# Shaping a minibinder against anaphase-promoting complex subunit 10

A phenylalanine stands out in a loop near the end of the target, anaphase-promoting complex subunit 10 from Parabasalia. All three helices of the starting design, a 63-residue minibinder, touch it. Every structure and binding outcome here comes from computation, not from measurement.

Target sequence: MKTNLHDITKKALWNVSTTKGGYEISAMFDGSNETFWQSDSVPPHYIIAQFSKKTYISKLSMYISIQNDETYTPVEVACYIGSDPNLMQQYSREELSILQGWVDIPLGISTIFLKIEITKNHQGGKDSRIRQIKLWGLPQSLTFDTSCFVTSNATQFLTIR

Starting binder: GVTIKEAKEILKNDPDAFRWFDERQDEFGKYVVENGEEDEFIEAWFEERLAEFRAERAAAQGQ

The two are predicted to dock like this:
């Protein structure tokens, strides 16, 4: 059966709240379950994905491992969306159904920014670890998006027509 | 029916239609994931939504 979901992870620019030295953000994107990003501060911890234009995201997937990470294991996340990183709205809040392996969080939204806030760790742990992260959705070529008209701001805009 | 090329031209030439459709990108994304990326599904969705938009605009103008 034909799947309609595309891996759109690398179409976003990624940032995190804090990083423990040696456990950098790149560890979430190397395809390895043995590497991880780890925060280095007090909660809350978060990961932000930024797309170049409004993009449909069907689901978020994270690889987490309570077996290896113990109190660093996320157990609850809240997702925020918006077009302005300083004015985002809470879209969802979920207790994670799986704490070992890939866990999926359905989203079903189009957004420019997605902020994934880790709201709780196992047994109240302070810092968080995530071993892989992926976004699944549609290629940006399938969106009705004003930003595909903005490469020449002066030449194509609704006010000029 | 309305082709994808015609749909893009309609949206390019009608800012109110463009804005209305832009607000419904979540619905479009869900539809495509559930039904497929083939032109016939996209065109059916657009045609149905365009009729809805035109009816709403006509009602708002006393048409």
């Amino acid at each position: 059966m034909k799947t309609n979901l595309h891996d759109i992870t690398k179409k976003a620019l990624w940032n995190v709240s804090t990083t423990k030295g040696g456990y950098e953000i790149s560890a979430m994107f190397d395809g390895s379950n043995e590497t991880f990003w780890q925060s280095d501060s007090v909660p809350p911890h978060y990961i932000i994905a930024q797309f170049s234009k409004k993009t449909y995201i069907s689901k978020l997937s994270m690889y987490i491992s309570i077996q290896n990470d113990e109190t660093y294991t996320p157990v609850e996340v809240a997702c925020y969306i918006g077009s302005d990183p300083n004015l985002m709205q809470q879209y969802s809040r979920e207790e994670l159904s799986i704490l070992q392996g890939w866990v999926d969080i359905p989203l079903g939204i189009s957004t420019i920014f997605l902020k994934i806030e880790i709201t709780k760790n196992h047994q109240g742990g302070k810092d968080s670890r995530i071993r892989q992260i992926k976004l699944w959705g549609l290629p940006q070529s399938l969106t009705f998006d004003t930003s595909c008209f903005v490469t020449s701001n002066a030449t194509q805009f609704l006010t000029i027509r | 029916g309305v082709t994808i090329k015609e749909a893009k031209e309609i949206l390019k030439n009608d800012p109110d239609a463009f804005r209305w459709f832009d607000e419904r990108q979540d619905e479009f994304g869900k539809y495509v994931v559930e039904n497929g990326e083939e032109d016939e599904f996209i065109e059916a969705w657009f045609e149905e939504r365009l009729a809805e938009f035109r009816a709403e605009r006509a009602a708002a103008q006393g048409q």

That residue is the target's Phe144. Each round makes one or more swaps in the baseline, the best binder so far.

## Helix 2 and the loop beyond it

Round 1 changes lysine 12 to glutamate, phenylalanine 18 to arginine and glutamine 25 to glutamate. In this variant, the predicted interaction with the target weakens. In the baseline, Phe18 rests against the target's Asp145, Thr146 and Phe149, Gln25 hydrogen-bonds to the target's Phe144 backbone, and Lys12 has no lasting contact. The variant cannot be placed reliably, and no single swap can be blamed.

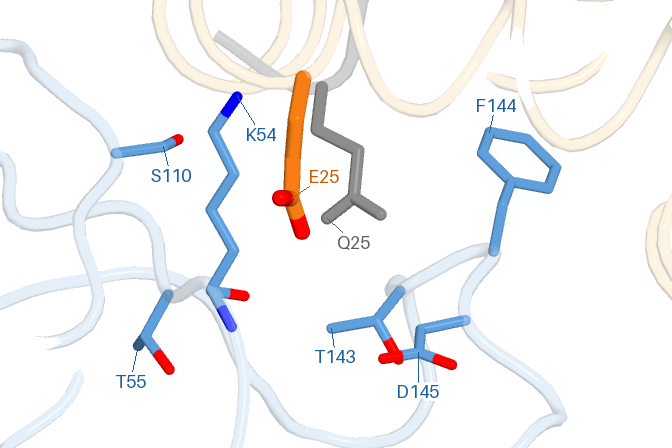
Glutamine 25 to glutamate, with the old side chain gray, the new one orange, and target residues including Lys54 and Phe144 blue. Here and below, any dashes link polar atoms that lie close in one sampled model; the text goes by what most predictions agree on, which may be fewer bonds.

Round 2 changes valine 33 to alanine. Predicted affinity declines from the baseline. Val33 nestles against the target's Leu5 and Leu138, and its backbone hydrogen-bonds to target Asn4. The variant's placement is uncertain, but alanine may be too short to cover those leucines.

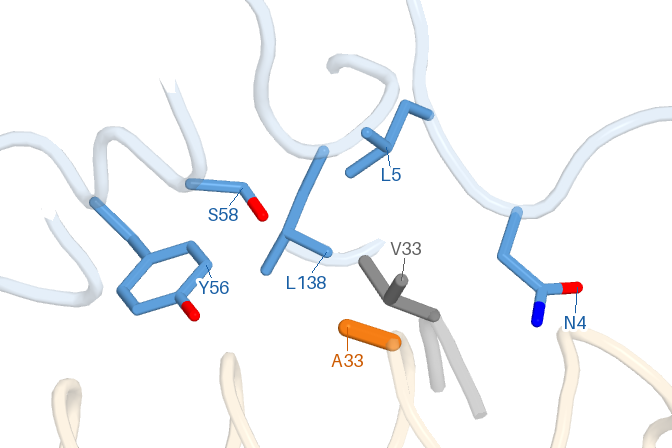
Valine 33 to alanine, beside target Asn4, Leu5 and Leu138.

Round 3 combines proline 15 to valine, aspartate 26 to phenylalanine and glutamate 38 to aspartate. The expected result is weaker binding. Of the original residues, only Asp26 steadily engages the target, touching its Ile109 and hydrogen-bonding to its Ser110. A phenyl ring cannot supply such bonds, a plausible cost, though no dependable arrangement emerges to confirm it.

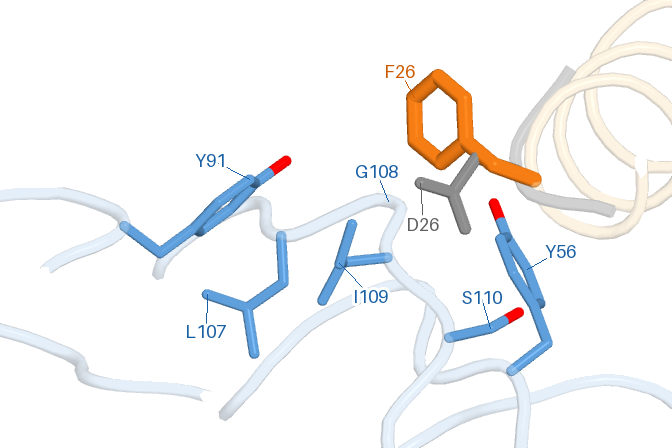
Aspartate 26 to phenylalanine, near target Tyr56, Ile109 and Ser110.

Round 4 tries proline 15 to alanine, valine 32 to alanine and glutamate 37 to aspartate. The modelled interaction weakens. Val32 ordinarily leans on target Leu138, while Glu37 hydrogen-bonds to target His6. Shortening them may put those partners out of reach, although the variant's position is unresolved.

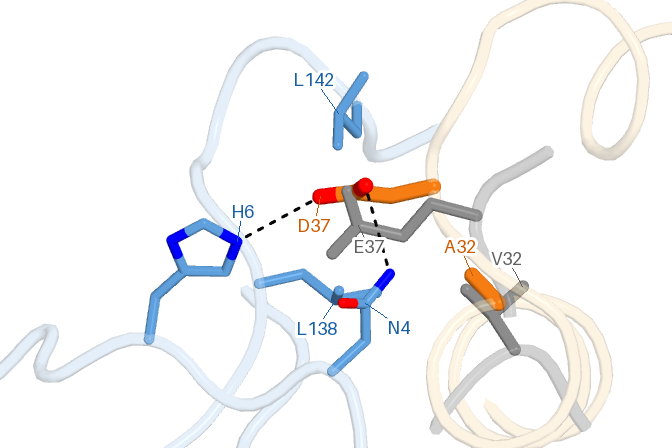
Glutamate 37 to aspartate and valine 32 to alanine, with target His6, Leu138 and Leu142.

Round 5 changes arginine 19 to lysine, phenylalanine 28 to alanine and glutamate 37 to serine. Computed affinity falls below the baseline. Arg19 has no steady partner, but Phe28 covers the target's Leu142 and Phe144. Losing that ring, or Glu37's reach toward target His6, could explain why no convincing fit is found.

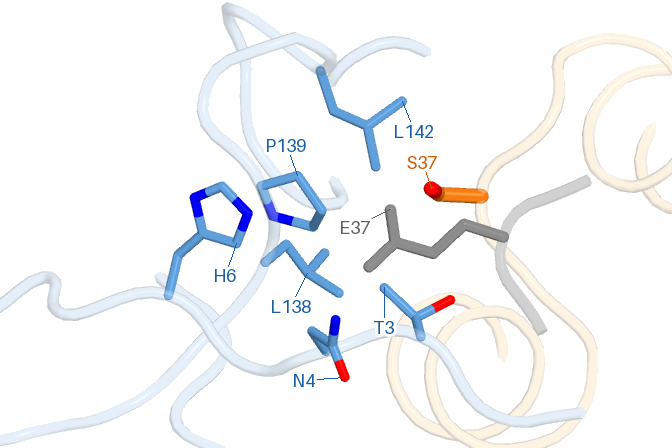
Glutamate 37 to serine, near target His6, Pro139 and Leu142.

Round 6 changes aspartate 26 to proline. With this swap, the binder is predicted to lose binding strength. Its placement becomes uncertain. Proline lacks the carboxylate that suits target Ser110 and also tends to disrupt helices, so either effect may be responsible. The starting design remains the baseline.

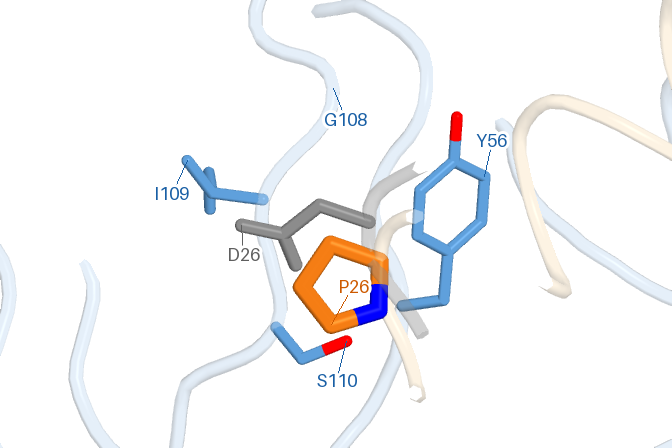
Aspartate 26 to proline, beside target Gly108, Ile109 and Ser110.

## Around the target's Lys54, Met1 and Phe144

Round 7 brings together phenylalanine 18 to histidine, glutamine 25 to leucine and phenylalanine 41 to serine. The predicted interaction strengthens greatly, and this variant becomes the baseline. The binder shifts on the target. Where Gln25 bonded to the target's Phe144 backbone, Leu25 lies against the target's Lys54, Thr55 and Ser110. Polar residues still offer carbon surfaces, which may suit leucine. His18 retains only target Thr146, and position 41 has no steady contact before or after.

The shift reaches other binder residues too. Lys8 now touches target Phe144 and bonds to the target's Ser141 backbone. Asp22 trades its salt bridge with target Lys54 for a backbone hydrogen bond, and Val33 lets go of target Asn4 and Leu138. This round alone cannot divide the credit among the swaps.

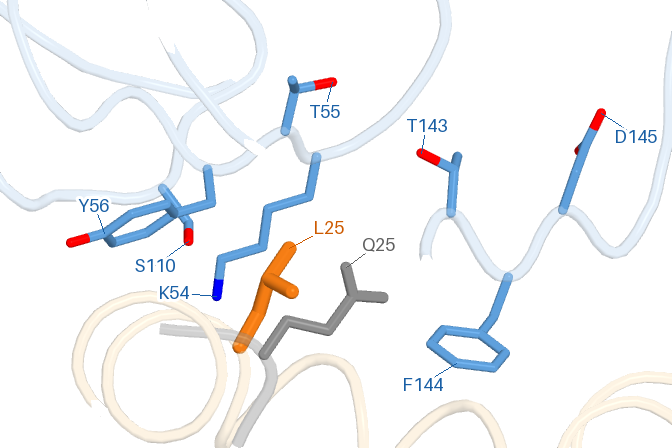
Glutamine 25 to leucine, among target Lys54, Thr55, Ser110 and Phe144.

Round 8 changes glutamate 34 to aspartate. Predicted affinity stays about level, so the baseline stands. Glu34 only grazes target Met1, and the shorter Asp34 has no steady partner. The binder's Lys30 also loses touch with target Tyr56, apparently at little cost.

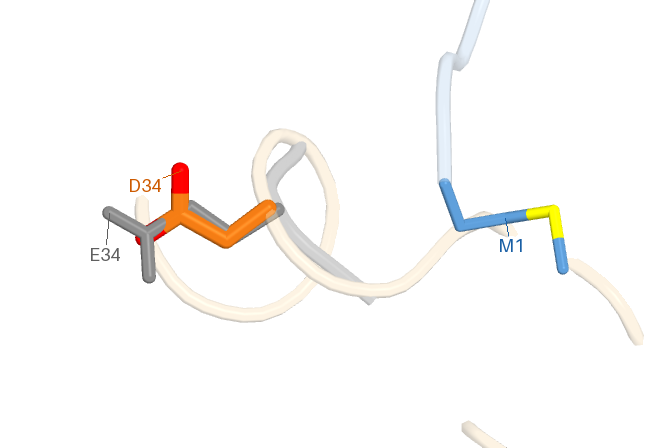
Glutamate 34 to aspartate, with target Met1.

Round 9 changes glutamate 23 to aspartate. The expected result is essentially unchanged binding, and the swap is not kept. Neither acid holds on to the target. The backbones of binder Val32 and Val33 gain hydrogen bonds to target Asn4, a reminder that added contacts need not improve a prediction.

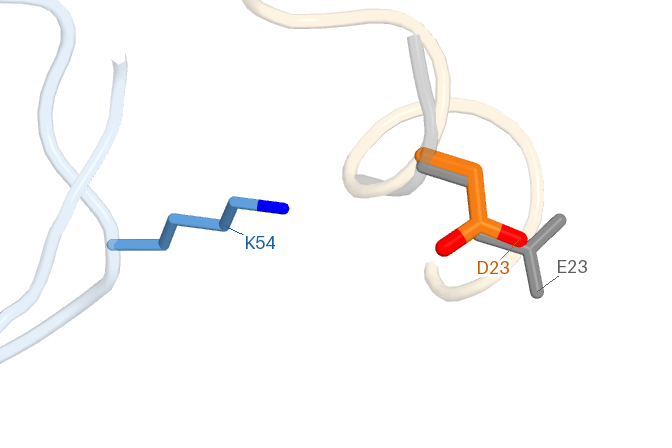
Glutamate 23 to aspartate, with target Lys54.

Round 10 changes phenylalanine 21 to methionine. The modelled interaction is preserved, and Phe21 stays. Both side chains press against target Phe144, suggesting that a flexible nonpolar chain can stand in for a ring here.

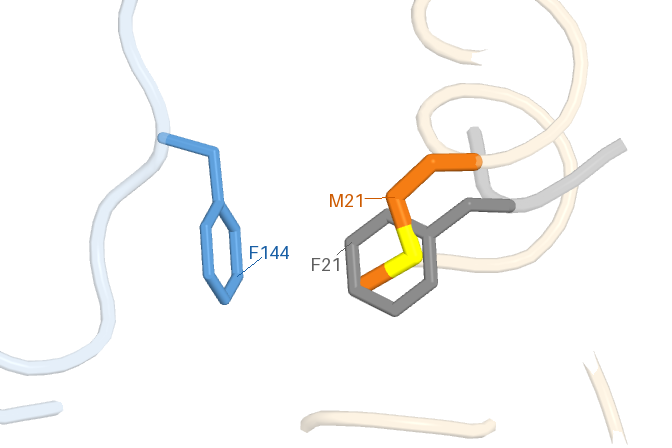
Phenylalanine 21 to methionine, against target Phe144.

## The edge facing the target's N-terminus

Round 11 changes valine 33 to phenylalanine. Computed affinity declines from the baseline. Val33 now only brushes the target, including its Leu5, Tyr56 and Ser58. Phe33 settles against that leucine and bonds through its backbone to target Asn4, so the contacts do not explain the decline. Since alanine also fared worse in the earlier arrangement, an intermediate size may be preferred.

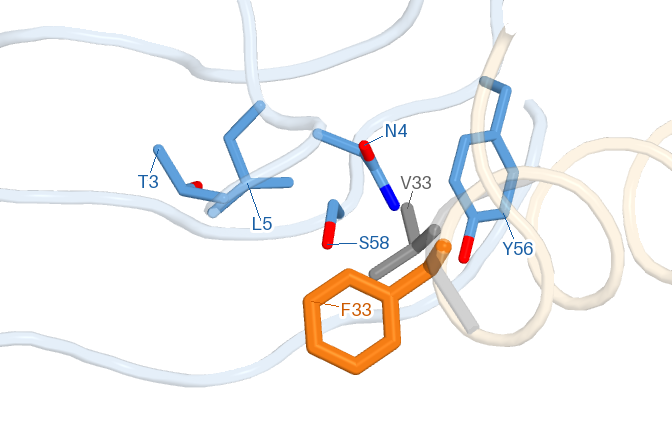
Valine 33 to phenylalanine, near target Asn4, Leu5 and Tyr56.

Round 12 changes glutamate 37 to tyrosine. Taking on this swap is predicted to reduce binding. Tyr37 spreads across the target's Asn4, His6, Pro139 and Leu142, but loses glutamate's hydrogen bond to the histidine. That bond may matter more than broad coverage, which also fits the mixed variants carrying aspartate or serine here.

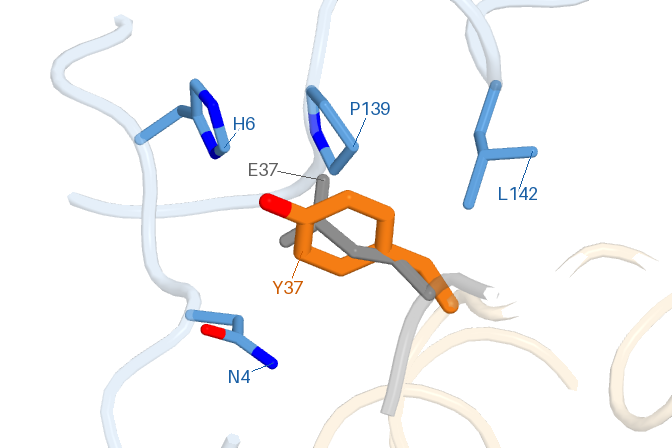
Glutamate 37 to tyrosine, among target Asn4, His6, Pro139 and Leu142.

## The middle of the interface

Round 13 changes glycine 29 to aspartate. The predicted interaction weakens sharply. Gly29 lies just within reach of the target's Tyr56 and Leu138. The variant has no trustworthy placement, but there is probably little room for a charged side chain where the helix passes these largely nonpolar groups.

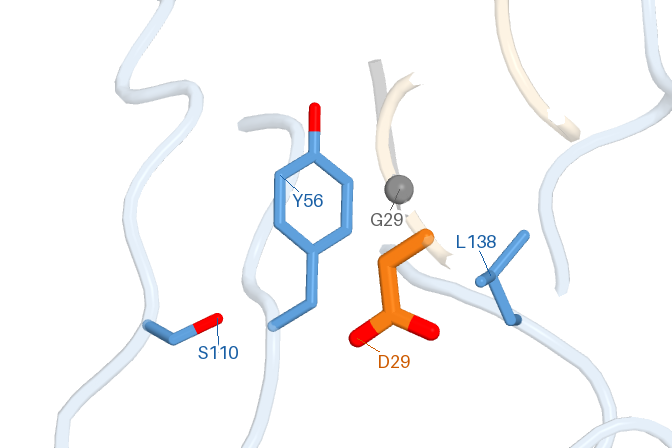
Glycine 29 to aspartate, near target Tyr56, Ser110 and Leu138.

Round 14 combines histidine 18 to leucine, leucine 25 to phenylalanine and phenylalanine 28 to asparagine. Computed affinity drops far below the baseline. His18 had touched target Thr146, and Phe28 had covered target Leu138 and Phe144. Lost nonpolar cover at binder position 28 or crowding at 25 could contribute, but no reliable complex is available to inspect.

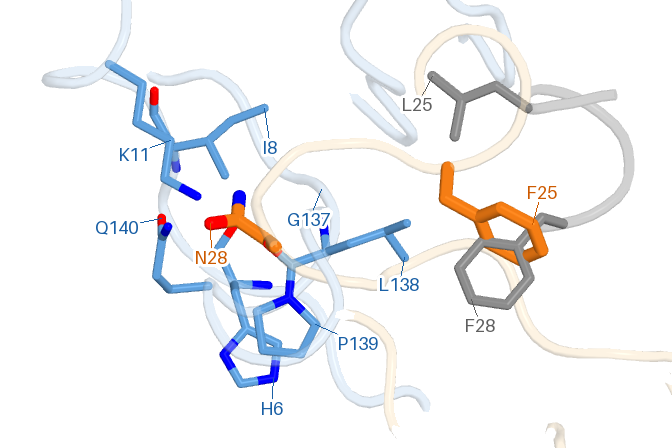
Leucine 25 to phenylalanine and phenylalanine 28 to asparagine, overlaid on the earlier design's pose, with target His6, Leu138 and Pro139.

Round 15 tries phenylalanine 21 to lysine, glutamate 23 to tryptophan and leucine 25 to methionine. The expected result is a large loss of binding. The variant finds no clear position. Unlike the tolerated methionine, Lys21 would bring a charge beside target Phe144, although the bulky Trp23 or the loss of Leu25's branched shape may also matter.

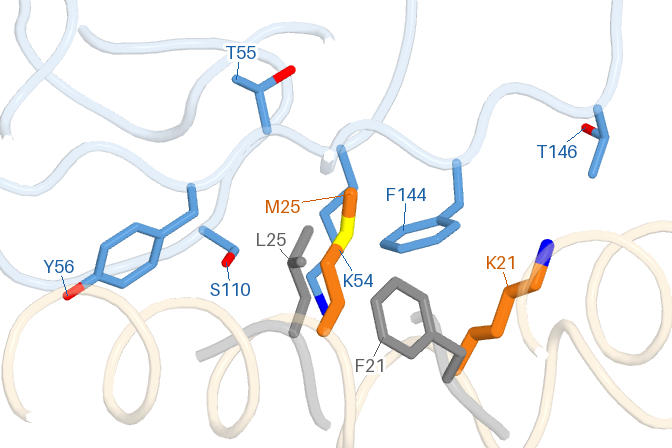
Leucine 25 to methionine and phenylalanine 21 to lysine, overlaid on the earlier design's pose, with target Lys54, Ser110 and Phe144.

Round 16 changes aspartate 26 to glutamine, phenylalanine 28 to leucine and phenylalanine 46 to leucine. The modelled interaction is much weaker. Gln26 bonds to the target's backbone at Gly108 and Ser110 but loses aspartate's bond to the serine side chain. Leu28 keeps target Leu138 and gives up target Phe144, which Leu46 still touches. Binder Asp22, Lys30 and Val32 also shed contacts, so several losses may add up.

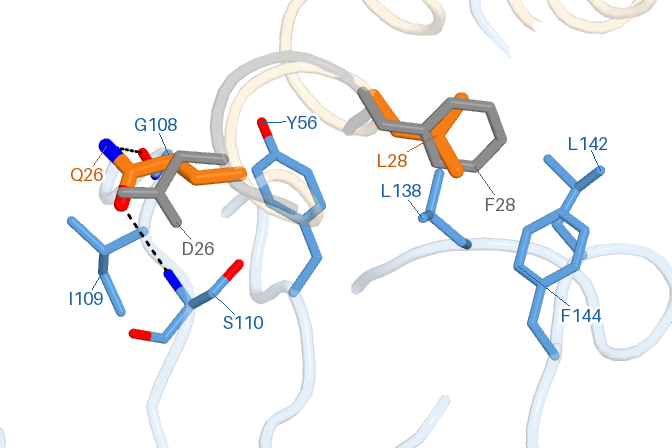
Aspartate 26 to glutamine and phenylalanine 28 to leucine, with target Gly108, Ser110, Leu138 and Phe144.

Round 17 changes leucine 25 to glutamine, restoring the starting residue. Predicted affinity declines steeply. Gln25 bonds to target Thr146 instead of resting on target Lys54, Thr55 and Ser110. Binder Ile4 and Ala7 meet target Phe144 as binder Phe21 leaves it, and the hydrogen bonds to target Ser141 and Lys54 disappear. Reversing a single swap isolates its role: leucine matters greatly, at least alongside His18 and Ser41.

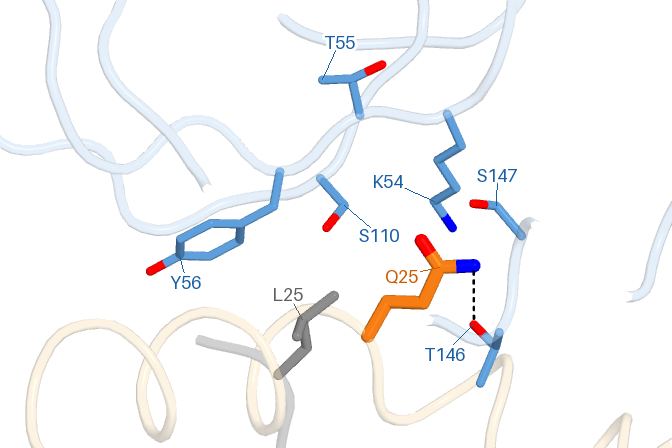
Leucine 25 to glutamine, among target Lys54, Thr55, Ser110 and Thr146.

Round 18 changes aspartate 22 to glutamate. With this swap, binding is predicted to improve, and Glu22 joins the baseline. Both residues hydrogen-bond to target Lys54 through their backbone, so the contacts do not explain the gain. The longer acid might place its charge more favorably near the lysine, but no salt bridge appears.

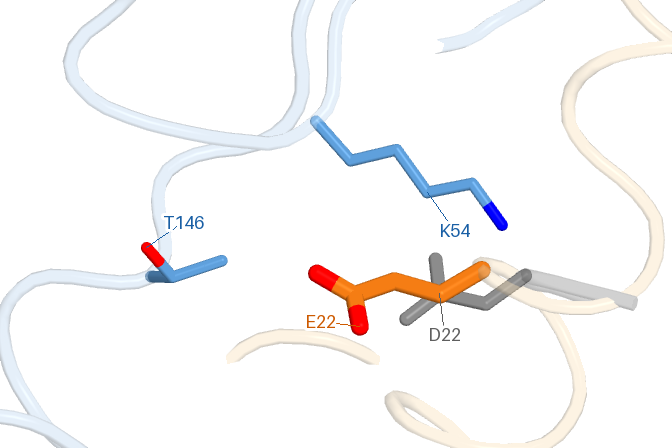
Aspartate 22 to glutamate, with target Lys54 and Thr146.

Round 19 changes leucine 11 to lysine, in helix 1. The computed interaction weakens greatly, and the swap is dropped. Like Leu11, Lys11 touches target Phe144, and it even adds a hydrogen bond to that residue's backbone. The cost of tucking a charge into this nonpolar cluster probably outweighs the bond.

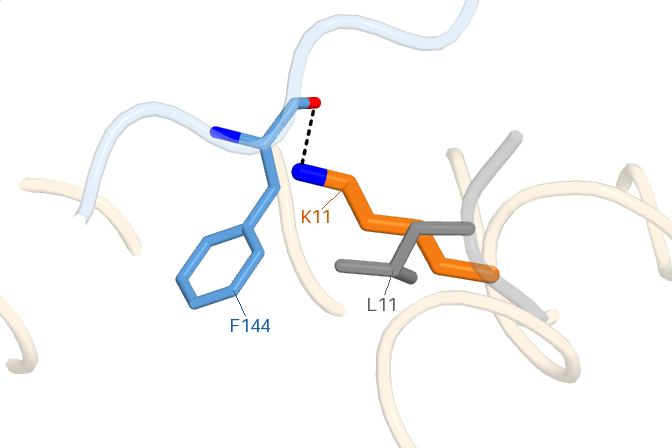
Leucine 11 to lysine, against target Phe144.

## The interface as a whole

The best design comes from round 18 and is predicted to bind far better than the start. It carries phenylalanine 18 to histidine, aspartate 22 to glutamate, glutamine 25 to leucine and phenylalanine 41 to serine, and its interface is modelled with confidence.

Final binder: GVTIKEAKEILKNDPDAHRWFEERLDEFGKYVVENGEEDESIEAWFEERLAEFRAERAAAQGQ

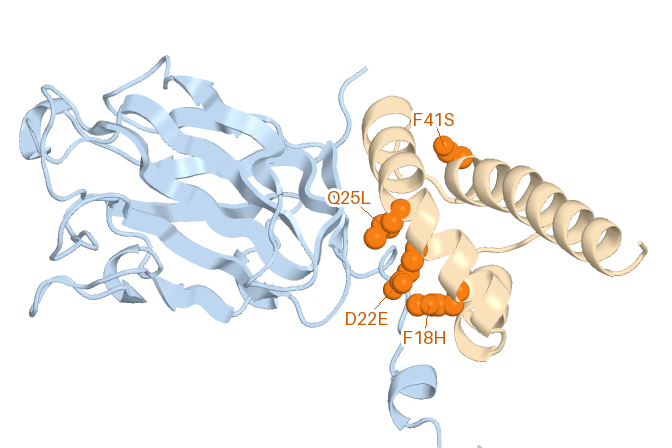
The final complex, with the target pale blue, the binder pale orange and side chains that differ from the start as orange spheres.

The predictions favor nonpolar cover around the target's Phe144, supplied by binder Leu11, Phe21, Phe28 and Phe46, with methionine tolerated at position 21. Along helix 2, they favor leucine at 25 against target Lys54, Thr55 and Ser110, glutamate over aspartate at 22, glycine at 29 and valine at 33. The preferred polar anchors are binder Asp26, bonded to target Ser110, and binder Glu37, bonded to target His6. Binder positions 23 and 34 accept either acid.

The same predictions argue against lysine at binder position 11, aspartate at 29, glutamine at 25 and proline at 26. They also discourage adding rings at 33 or 37, where extra contact with the target comes with weaker predicted binding.